Scientist: The target is a bacterial MutT/nudix family protein. Where does our nanobody sit on it?

Colleague: On a largely acidic patch formed by a helix and nearby loops. Every structure and binding change here is a computed prediction, not an observation.

Scientist: The target sequence is: MTQPKIGVGVLIVREGRLLLGRRRGSHGADSWSAPGGHLEFGETPEACARREVLEETGLVVGKLAKVAFTNDFFIAEKKHYVTLFMLTEDVRGTPQRCEPDKCAGWEWFSADELPQPLFAPLETLLQEGGLLPLLTGR

The starting binder, numbered sequentially rather than by an antibody scheme, is: DVQLQASGGGSVQAGGSLRLSCVASQNIFRKGLMGWYRQVPGSQRERVALIGRKHTDYAGSVEGRFTISRDNAKNSIYLQMNNLKPEDSAVYYCRAEFSGEYWGQGTQVTVSS

Predicted structure:
Amino acid sequence: MTQPKIGVGVLIVREGRLLLGRRRGSHGADSWSAPGGHLEFGETPEACARREVLEETGLVVGKLAKVAFTNDFFIAEKKHYVTLFMLTEDVRGTPQRCEPDKCAGWEWFSADELPQPLFAPLETLLQEGGLLPLLTGR
Amino acid sequence: DVQLQASGGGSVQAGGSLRLSCVASQNIFRKGLMGWYRQVPGSQRERVALIGRKHTDYAGSVEGRFTISRDNAKNSIYLQMNNLKPEDSAVYYCRAEFSGEYWGQGTQVTVSS
């Protein structure tokens, strides 16, 4: 019996813009997603967030807030994720494409110019009203 | 409970080198984010270097002079510090993050001009 997996997505906001990258080589290829990855057994969501952001973008994030979760079933890939979303404005560095096989590049987007399509967990967060207030309500 | 033990500090003249070591009591360094921080009295701890699985990060003040490395078989990380300057004098702490946040007790580095 397969079990749902726990993902961590990291909403990095700088100057009112959200960092997104176009996915490659996995479920949701060619959609735009926040940096993130799988929560490891025994790992805290904050540790996962900092680890995955460093490995994927080269960025160093500091203070993180737990802001939402989504529940997403990828029918074609037969994958099920609960995704924990972390938010931070405490970020240092310039994003780099550290894993070119998994990401086509990183770009900053304002709330009214989000790219399409969004990776399913991020789209779910948007549709549930959990994304835009985080980008504008600070 | 995870314990981190830092060592390798000491006194050296400007331009010299030191190598710091940090060993963990448990096998957390394989997956976790580790690093070195430093603190002078009266200031906050500042990031010096971080090491993940494949990537490292350095504070601008030490880039090109310091190198962080990891030896997972020994549950250890290291900081090779070259071309030391008096402003590098501080207590150096190792940090690991995985199941929680863990800090070593620190090791003093003193660089004389």

Each step alters the template, our best design so far. Do methionine in place of Glu97 and serine in place of Gly100, both in CDR3, weaken or strengthen the association?

Colleague: They are predicted to weaken it greatly, leaving no reliable bound structure. Glu97 lies against the target's Ala47 and forms a salt bridge with its Arg50, while Gly100 only grazes its Thr44. Methionine cannot pair charges, but either change could be responsible.

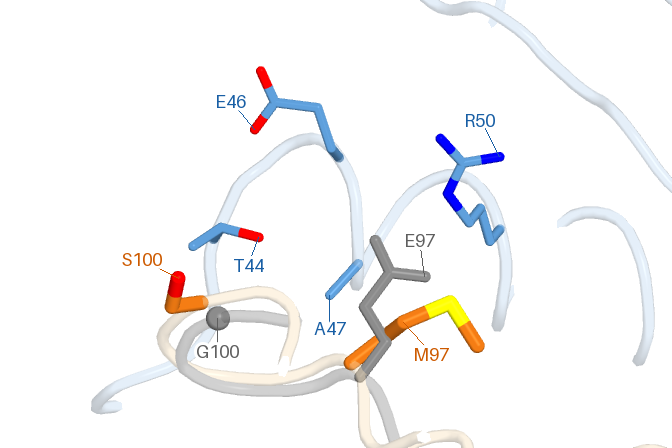
Methionine in place of Glu97 and serine in place of Gly100 near the target's Thr44, Ala47 and Arg50, with old side chains gray, new ones orange and target residues blue. Throughout, dashed lines are the polar contacts of just the one model drawn; the discussion ignores those that don't recur across predictions.

Scientist: What happens to binding with lysine in place of Leu50 and serine in place of Gly52, in CDR2?

Colleague: It probably deteriorates sharply, and the complex becomes uncertain. Leu50 rests on the target's Val60, and Gly52 brushes its Leu54 and Glu55. A charge at a greasy contact or crowding at the glycine could explain it.

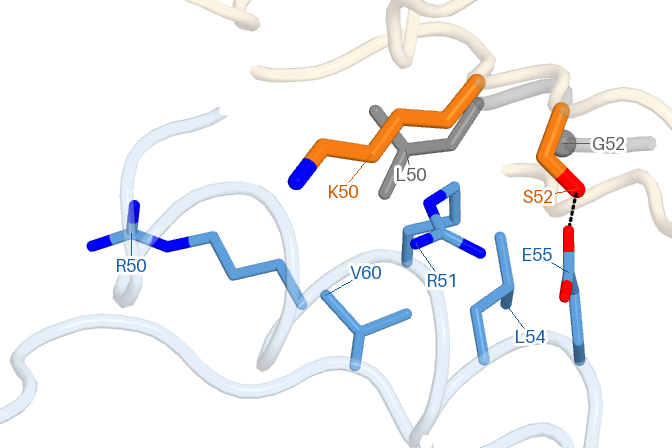
Lysine in place of Leu50 and serine in place of Gly52, with the target's Leu54, Glu55 and Val60.

Scientist: Are phenylalanine in place of His55 and glycine in place of Phe98 positive, negative or null for affinity?

Colleague: Strongly negative in the prediction, with no trustworthy placement. His55, in CDR2, touches the target's Glu55 and Cys98. Phe98, in CDR3, covers the target's Glu40, Gly42 and Glu43 and hydrogen-bonds to its Thr44, backbone to backbone. Glycine removes that ring, though the two changes cannot be separated.

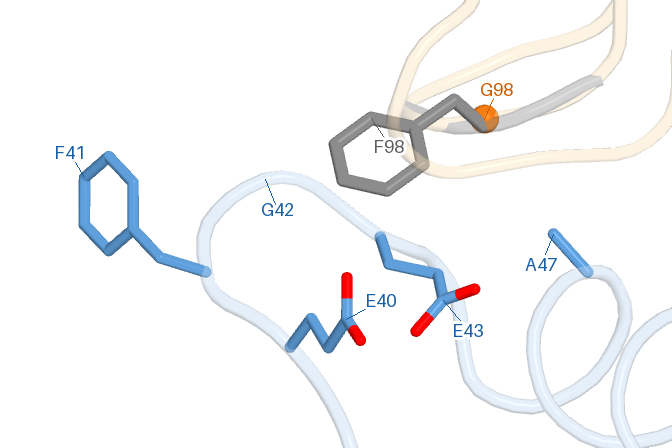
Glycine in place of Phe98, with the target's Glu40, Gly42 and Glu43.

Scientist: How would you classify lysine in place of Gly52 alone: enhancing, neutral or detrimental?

Colleague: Highly detrimental to predicted affinity, with no dependable arrangement emerging. The target's Glu55 might seem a good partner for lysine, but Gly52 may sit too near the helix to allow a side chain, which would also fit the serine variant.

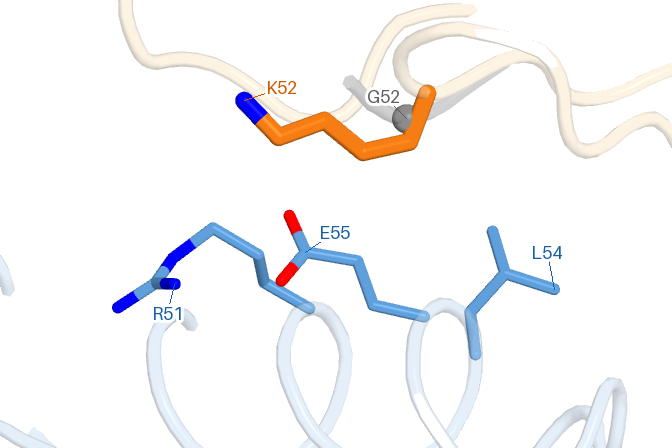
Lysine in place of Gly52, with the target's Arg51, Leu54 and Glu55.

Scientist: Do phenylalanine in place of Leu50 and isoleucine in place of His55 weaken or strengthen the association?

Colleague: They are expected to weaken it substantially. Phe50 only skims the target's Val60 and Leu54, whereas leucine sits firmly on that valine. Ile55 keeps histidine's partners and adds the target's Leu54, but the binder's Lys54 loses its backbone hydrogen bond to the target's Glu55. Together, these hydrophobic replacements seem to unseat CDR2.

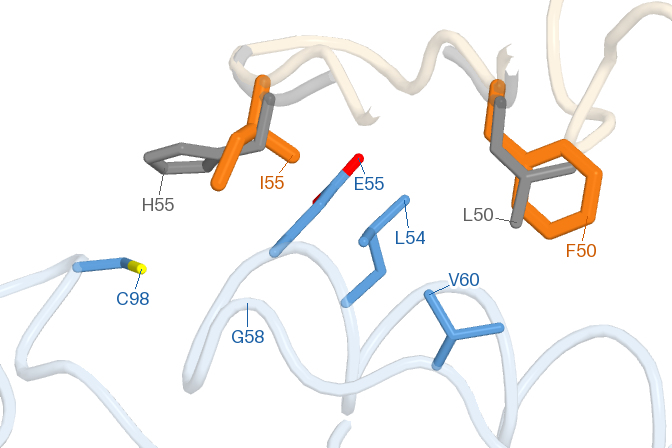
Phenylalanine in place of Leu50 and isoleucine in place of His55, with the target's Leu54, Glu55, Val60 and Cys98.

Scientist: What happens with serine in place of Arg53, also in CDR2?

Colleague: Binding probably stays about level, and the template is unchanged. Serine keeps the backbone hydrogen bond to the target's Glu55, but gives up a salt bridge with its Glu40 and contact with its Arg51. Relief from repulsion between the arginines may compensate, as may the binder's Lys31 settling against Glu40.

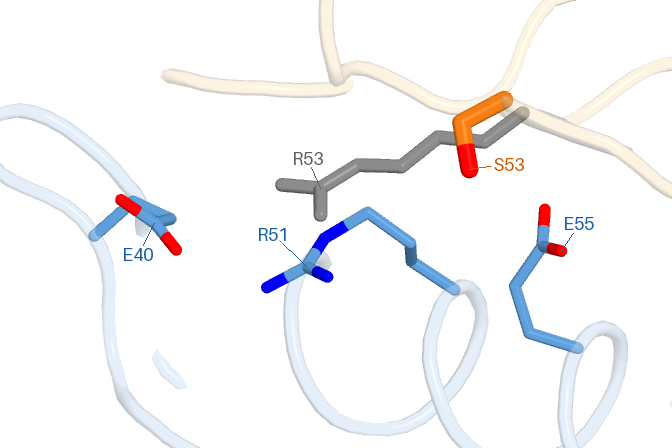
Serine in place of Arg53, with the target's Glu40, Arg51 and Glu55.

Scientist: Is the effect of phenylalanine in place of Leu33 and glutamate in place of Asp57 positive, negative or null?

Colleague: The computed effect is very negative, and the binder's position is unresolved. Leu33, in CDR1, leans on the target's Arg50, and Asp57, in CDR2, on its Val60. Both replacements are larger, so either might crowd the interface.

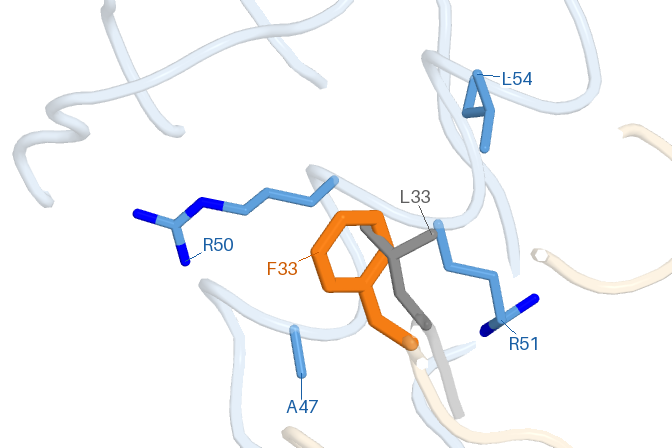
Phenylalanine in place of Leu33, with the target's Ala47, Arg50, Arg51 and Leu54.

Scientist: Is lysine in place of Glu97 enhancing, neutral or detrimental?

Colleague: Severely detrimental to modelled affinity, with no credible complex. Reversing the charge presumably turns attraction to the target's Arg50 into repulsion, at a spot where the binder's Arg95 already brings positive charge.

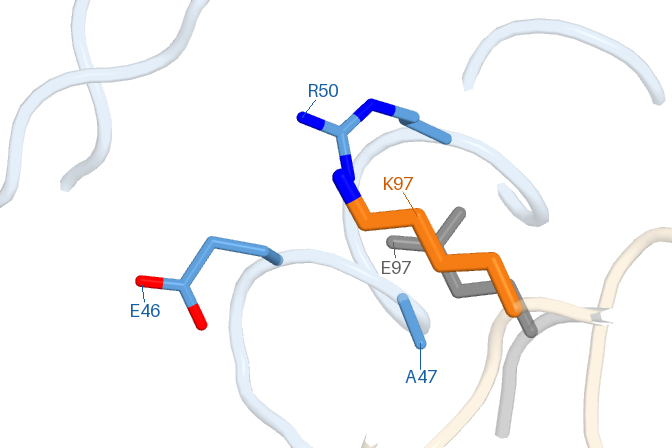
Lysine in place of Glu97, laid onto the template's pose, with the target's Glu46, Ala47 and Arg50.

Scientist: Does phenylalanine in place of Ser99, in CDR3, weaken or strengthen the association?

Colleague: It is predicted to weaken it drastically, and no convincing binding mode remains. Ser99 makes only glancing contact with the target's Gly42 and Thr44. That need not mean spare room, and a ring may push the loops apart.

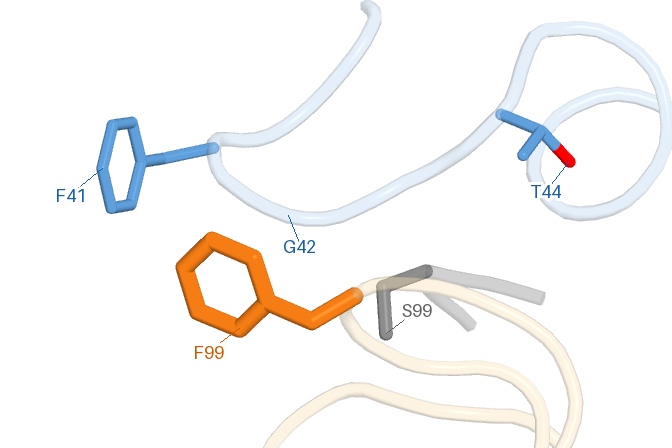
Phenylalanine in place of Ser99, with the target's Phe41, Gly42 and Thr44.

Scientist: What happens when the binder carries asparagine in place of Asp57?

Colleague: Binding probably improves, and this becomes the template. Both residues rest on the target's Val60, so the contacts do not explain the gain. Perhaps a neutral amide of similar size costs less to shield from water beside a hydrophobic residue.

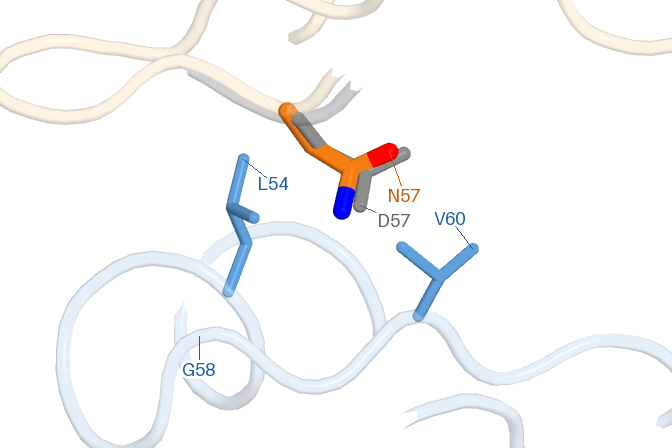
Asparagine in place of Asp57, with the target's Leu54, Gly58 and Val60.

Scientist: Are alanine in place of Gly32 and tyrosine in place of Phe98 positive, negative or null for affinity?

Colleague: Positive in the prediction, and both join Asn57 in the template. Position 32, in CDR1, makes no lasting target contact either way. Tyr98 keeps the contacts with the target's Gly42, Glu43 and Thr44, and adds hydrogen bonds to its Glu40 and the backbone of its Phe41. The hydroxyl is a plausible cause, but this step does not isolate it.

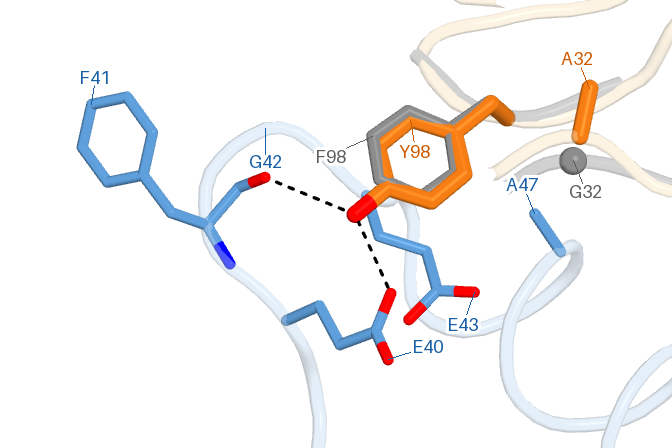
Tyrosine in place of Phe98 and alanine in place of Gly32, with the target's Glu40, Phe41, Gly42 and Glu43.

Scientist: How would you classify asparagine in place of Lys54 with aspartate in place of Tyr98?

Colleague: Very detrimental to expected affinity. Asn54 preserves the backbone bond to the target's Glu55, but Asp98 retains only the one to its Thr44. The binder's Lys31 takes over the Glu40 salt bridge from Arg53 and nears the target's Arg51, while Ser99 gains a backbone bond to the target's Gly42. Swapping a ring for an acid among glutamates looks costly, although Asn54 may contribute.

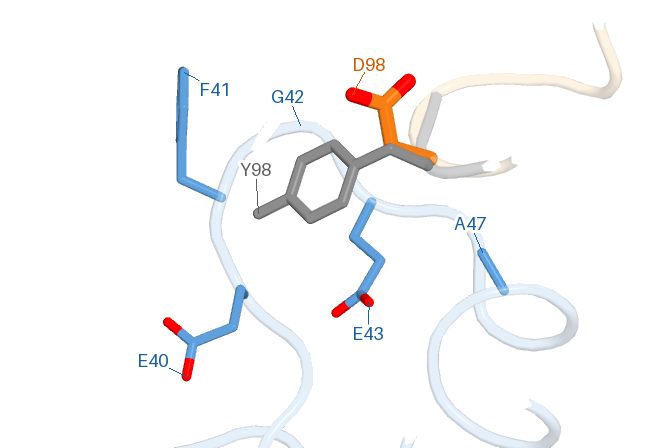
Aspartate in place of Tyr98, with the target's Glu40, Phe41, Gly42 and Glu43.

Scientist: Does phenylalanine in place of Tyr98, keeping Ala32, weaken or strengthen the association?

Colleague: It weakens it, according to the prediction. The ring still covers the target's loop, but the hydrogen bonds to Glu40 and Phe41 disappear. The binder's Arg53 also loses its hold on the target's Glu40 and Arg51. Since only the hydroxyl differs, this supports its role in the earlier gain.

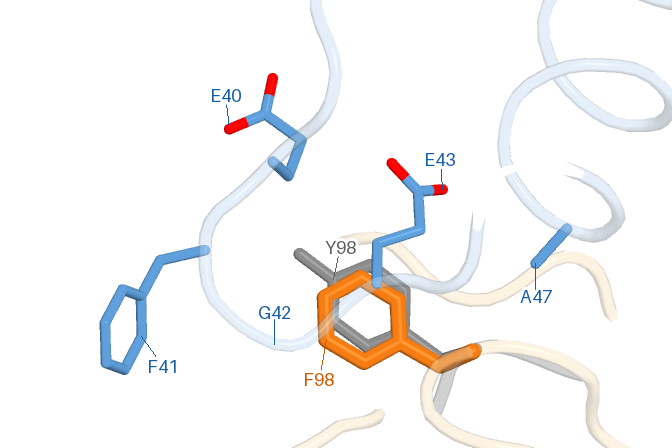
Phenylalanine in place of Tyr98, with the target's Glu40, Phe41, Gly42 and Glu43.

Scientist: What happens with methionine in place of Tyr98 and glycine in place of Ser99?

Colleague: Binding probably deteriorates a great deal. Met98 keeps the contacts with the target's Gly42, Glu43 and Thr44 but lacks tyrosine's side-chain hydrogen bonds. Gly99 gains a backbone bond to Gly42, the binder's Lys31 pairs with the target's Glu40, and Leu33 replaces Arg53 against the target's Arg51. These gains apparently cannot offset the lost tyrosine, a looser loop, or both.

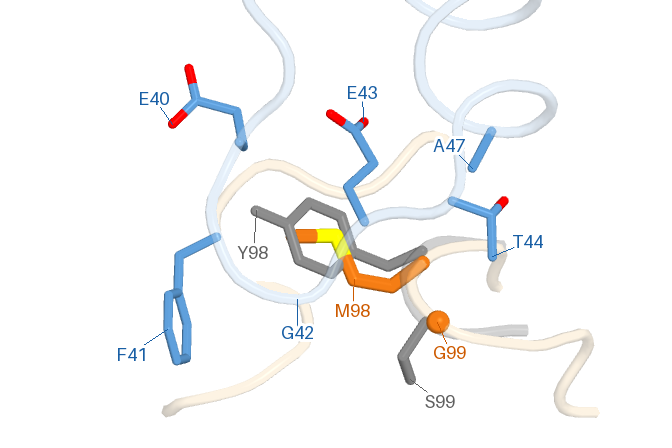
Methionine in place of Tyr98 and glycine in place of Ser99, with the target's Glu40, Gly42, Glu43 and Thr44.

Scientist: Is the effect of asparagine in place of Glu97 positive, negative or null?

Colleague: Negative for computed affinity. Asn97 still touches the target's Ala47 but loses both the salt bridge and the close contact with its Arg50. Alongside the methionine and lysine variants, this suggests the negative charge matters here.

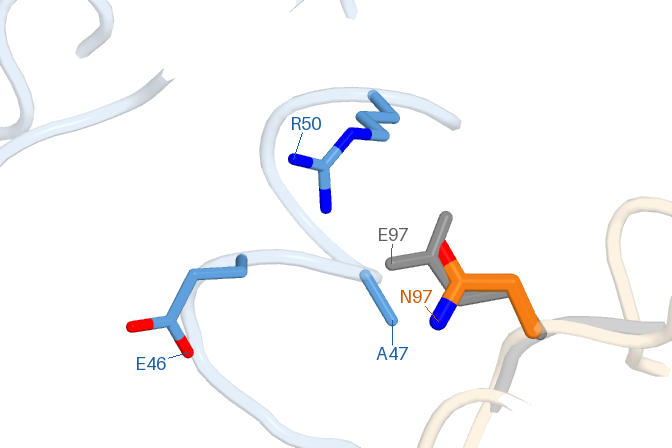
Asparagine in place of Glu97, with the target's Glu46, Ala47 and Arg50.

Scientist: Which design is best overall?

Colleague: The template with Ala32, Asn57 and Tyr98, which has a confidently modelled interface and is predicted to bind better than the start: DVQLQASGGGSVQAGGSLRLSCVASQNIFRKALMGWYRQVPGSQRERVALIGRKHTNYAGSVEGRFTISRDNAKNSIYLQMNNLKPEDSAVYYCRAEYSGEYWGQGTQVTVSS

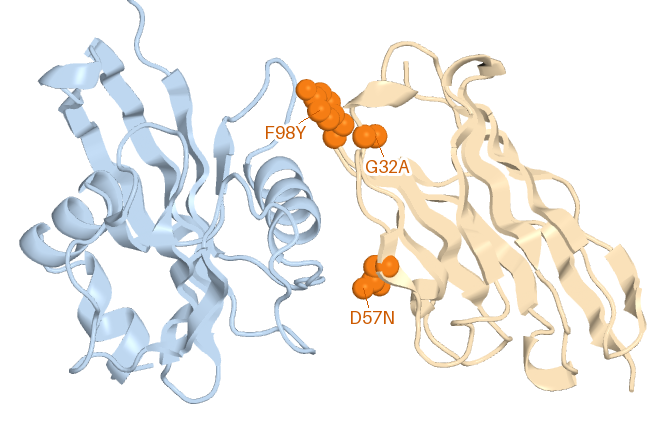
The whole final complex, with the target pale blue, the binder pale orange and side chains that differ from the start as orange spheres.

Scientist: So what does this target want from a binder?

Colleague: In CDR3, the predictions favor glutamate at 97 facing the target's Arg50, and tyrosine at 98, laying a ring and a hydrogen-bond donor on the loop from Glu40 to Thr44. In CDR2, they favor neutral asparagine over aspartate at 57, beside the target's Val60, and backbone bonds from positions 53 to 55 to its Glu55. Arg53's side chain appears dispensable, and Ala32's own contribution is unknown.

Leu33, Leu50 and His55, which also hydrogen-bonds to the target's Glu55 through its side chain in the final design, seem worth keeping, though they are only changed in pairs. The predictions argue against bulk at 52 or 99, removing or reversing the charge at 97, and giving up the ring or hydroxyl at 98.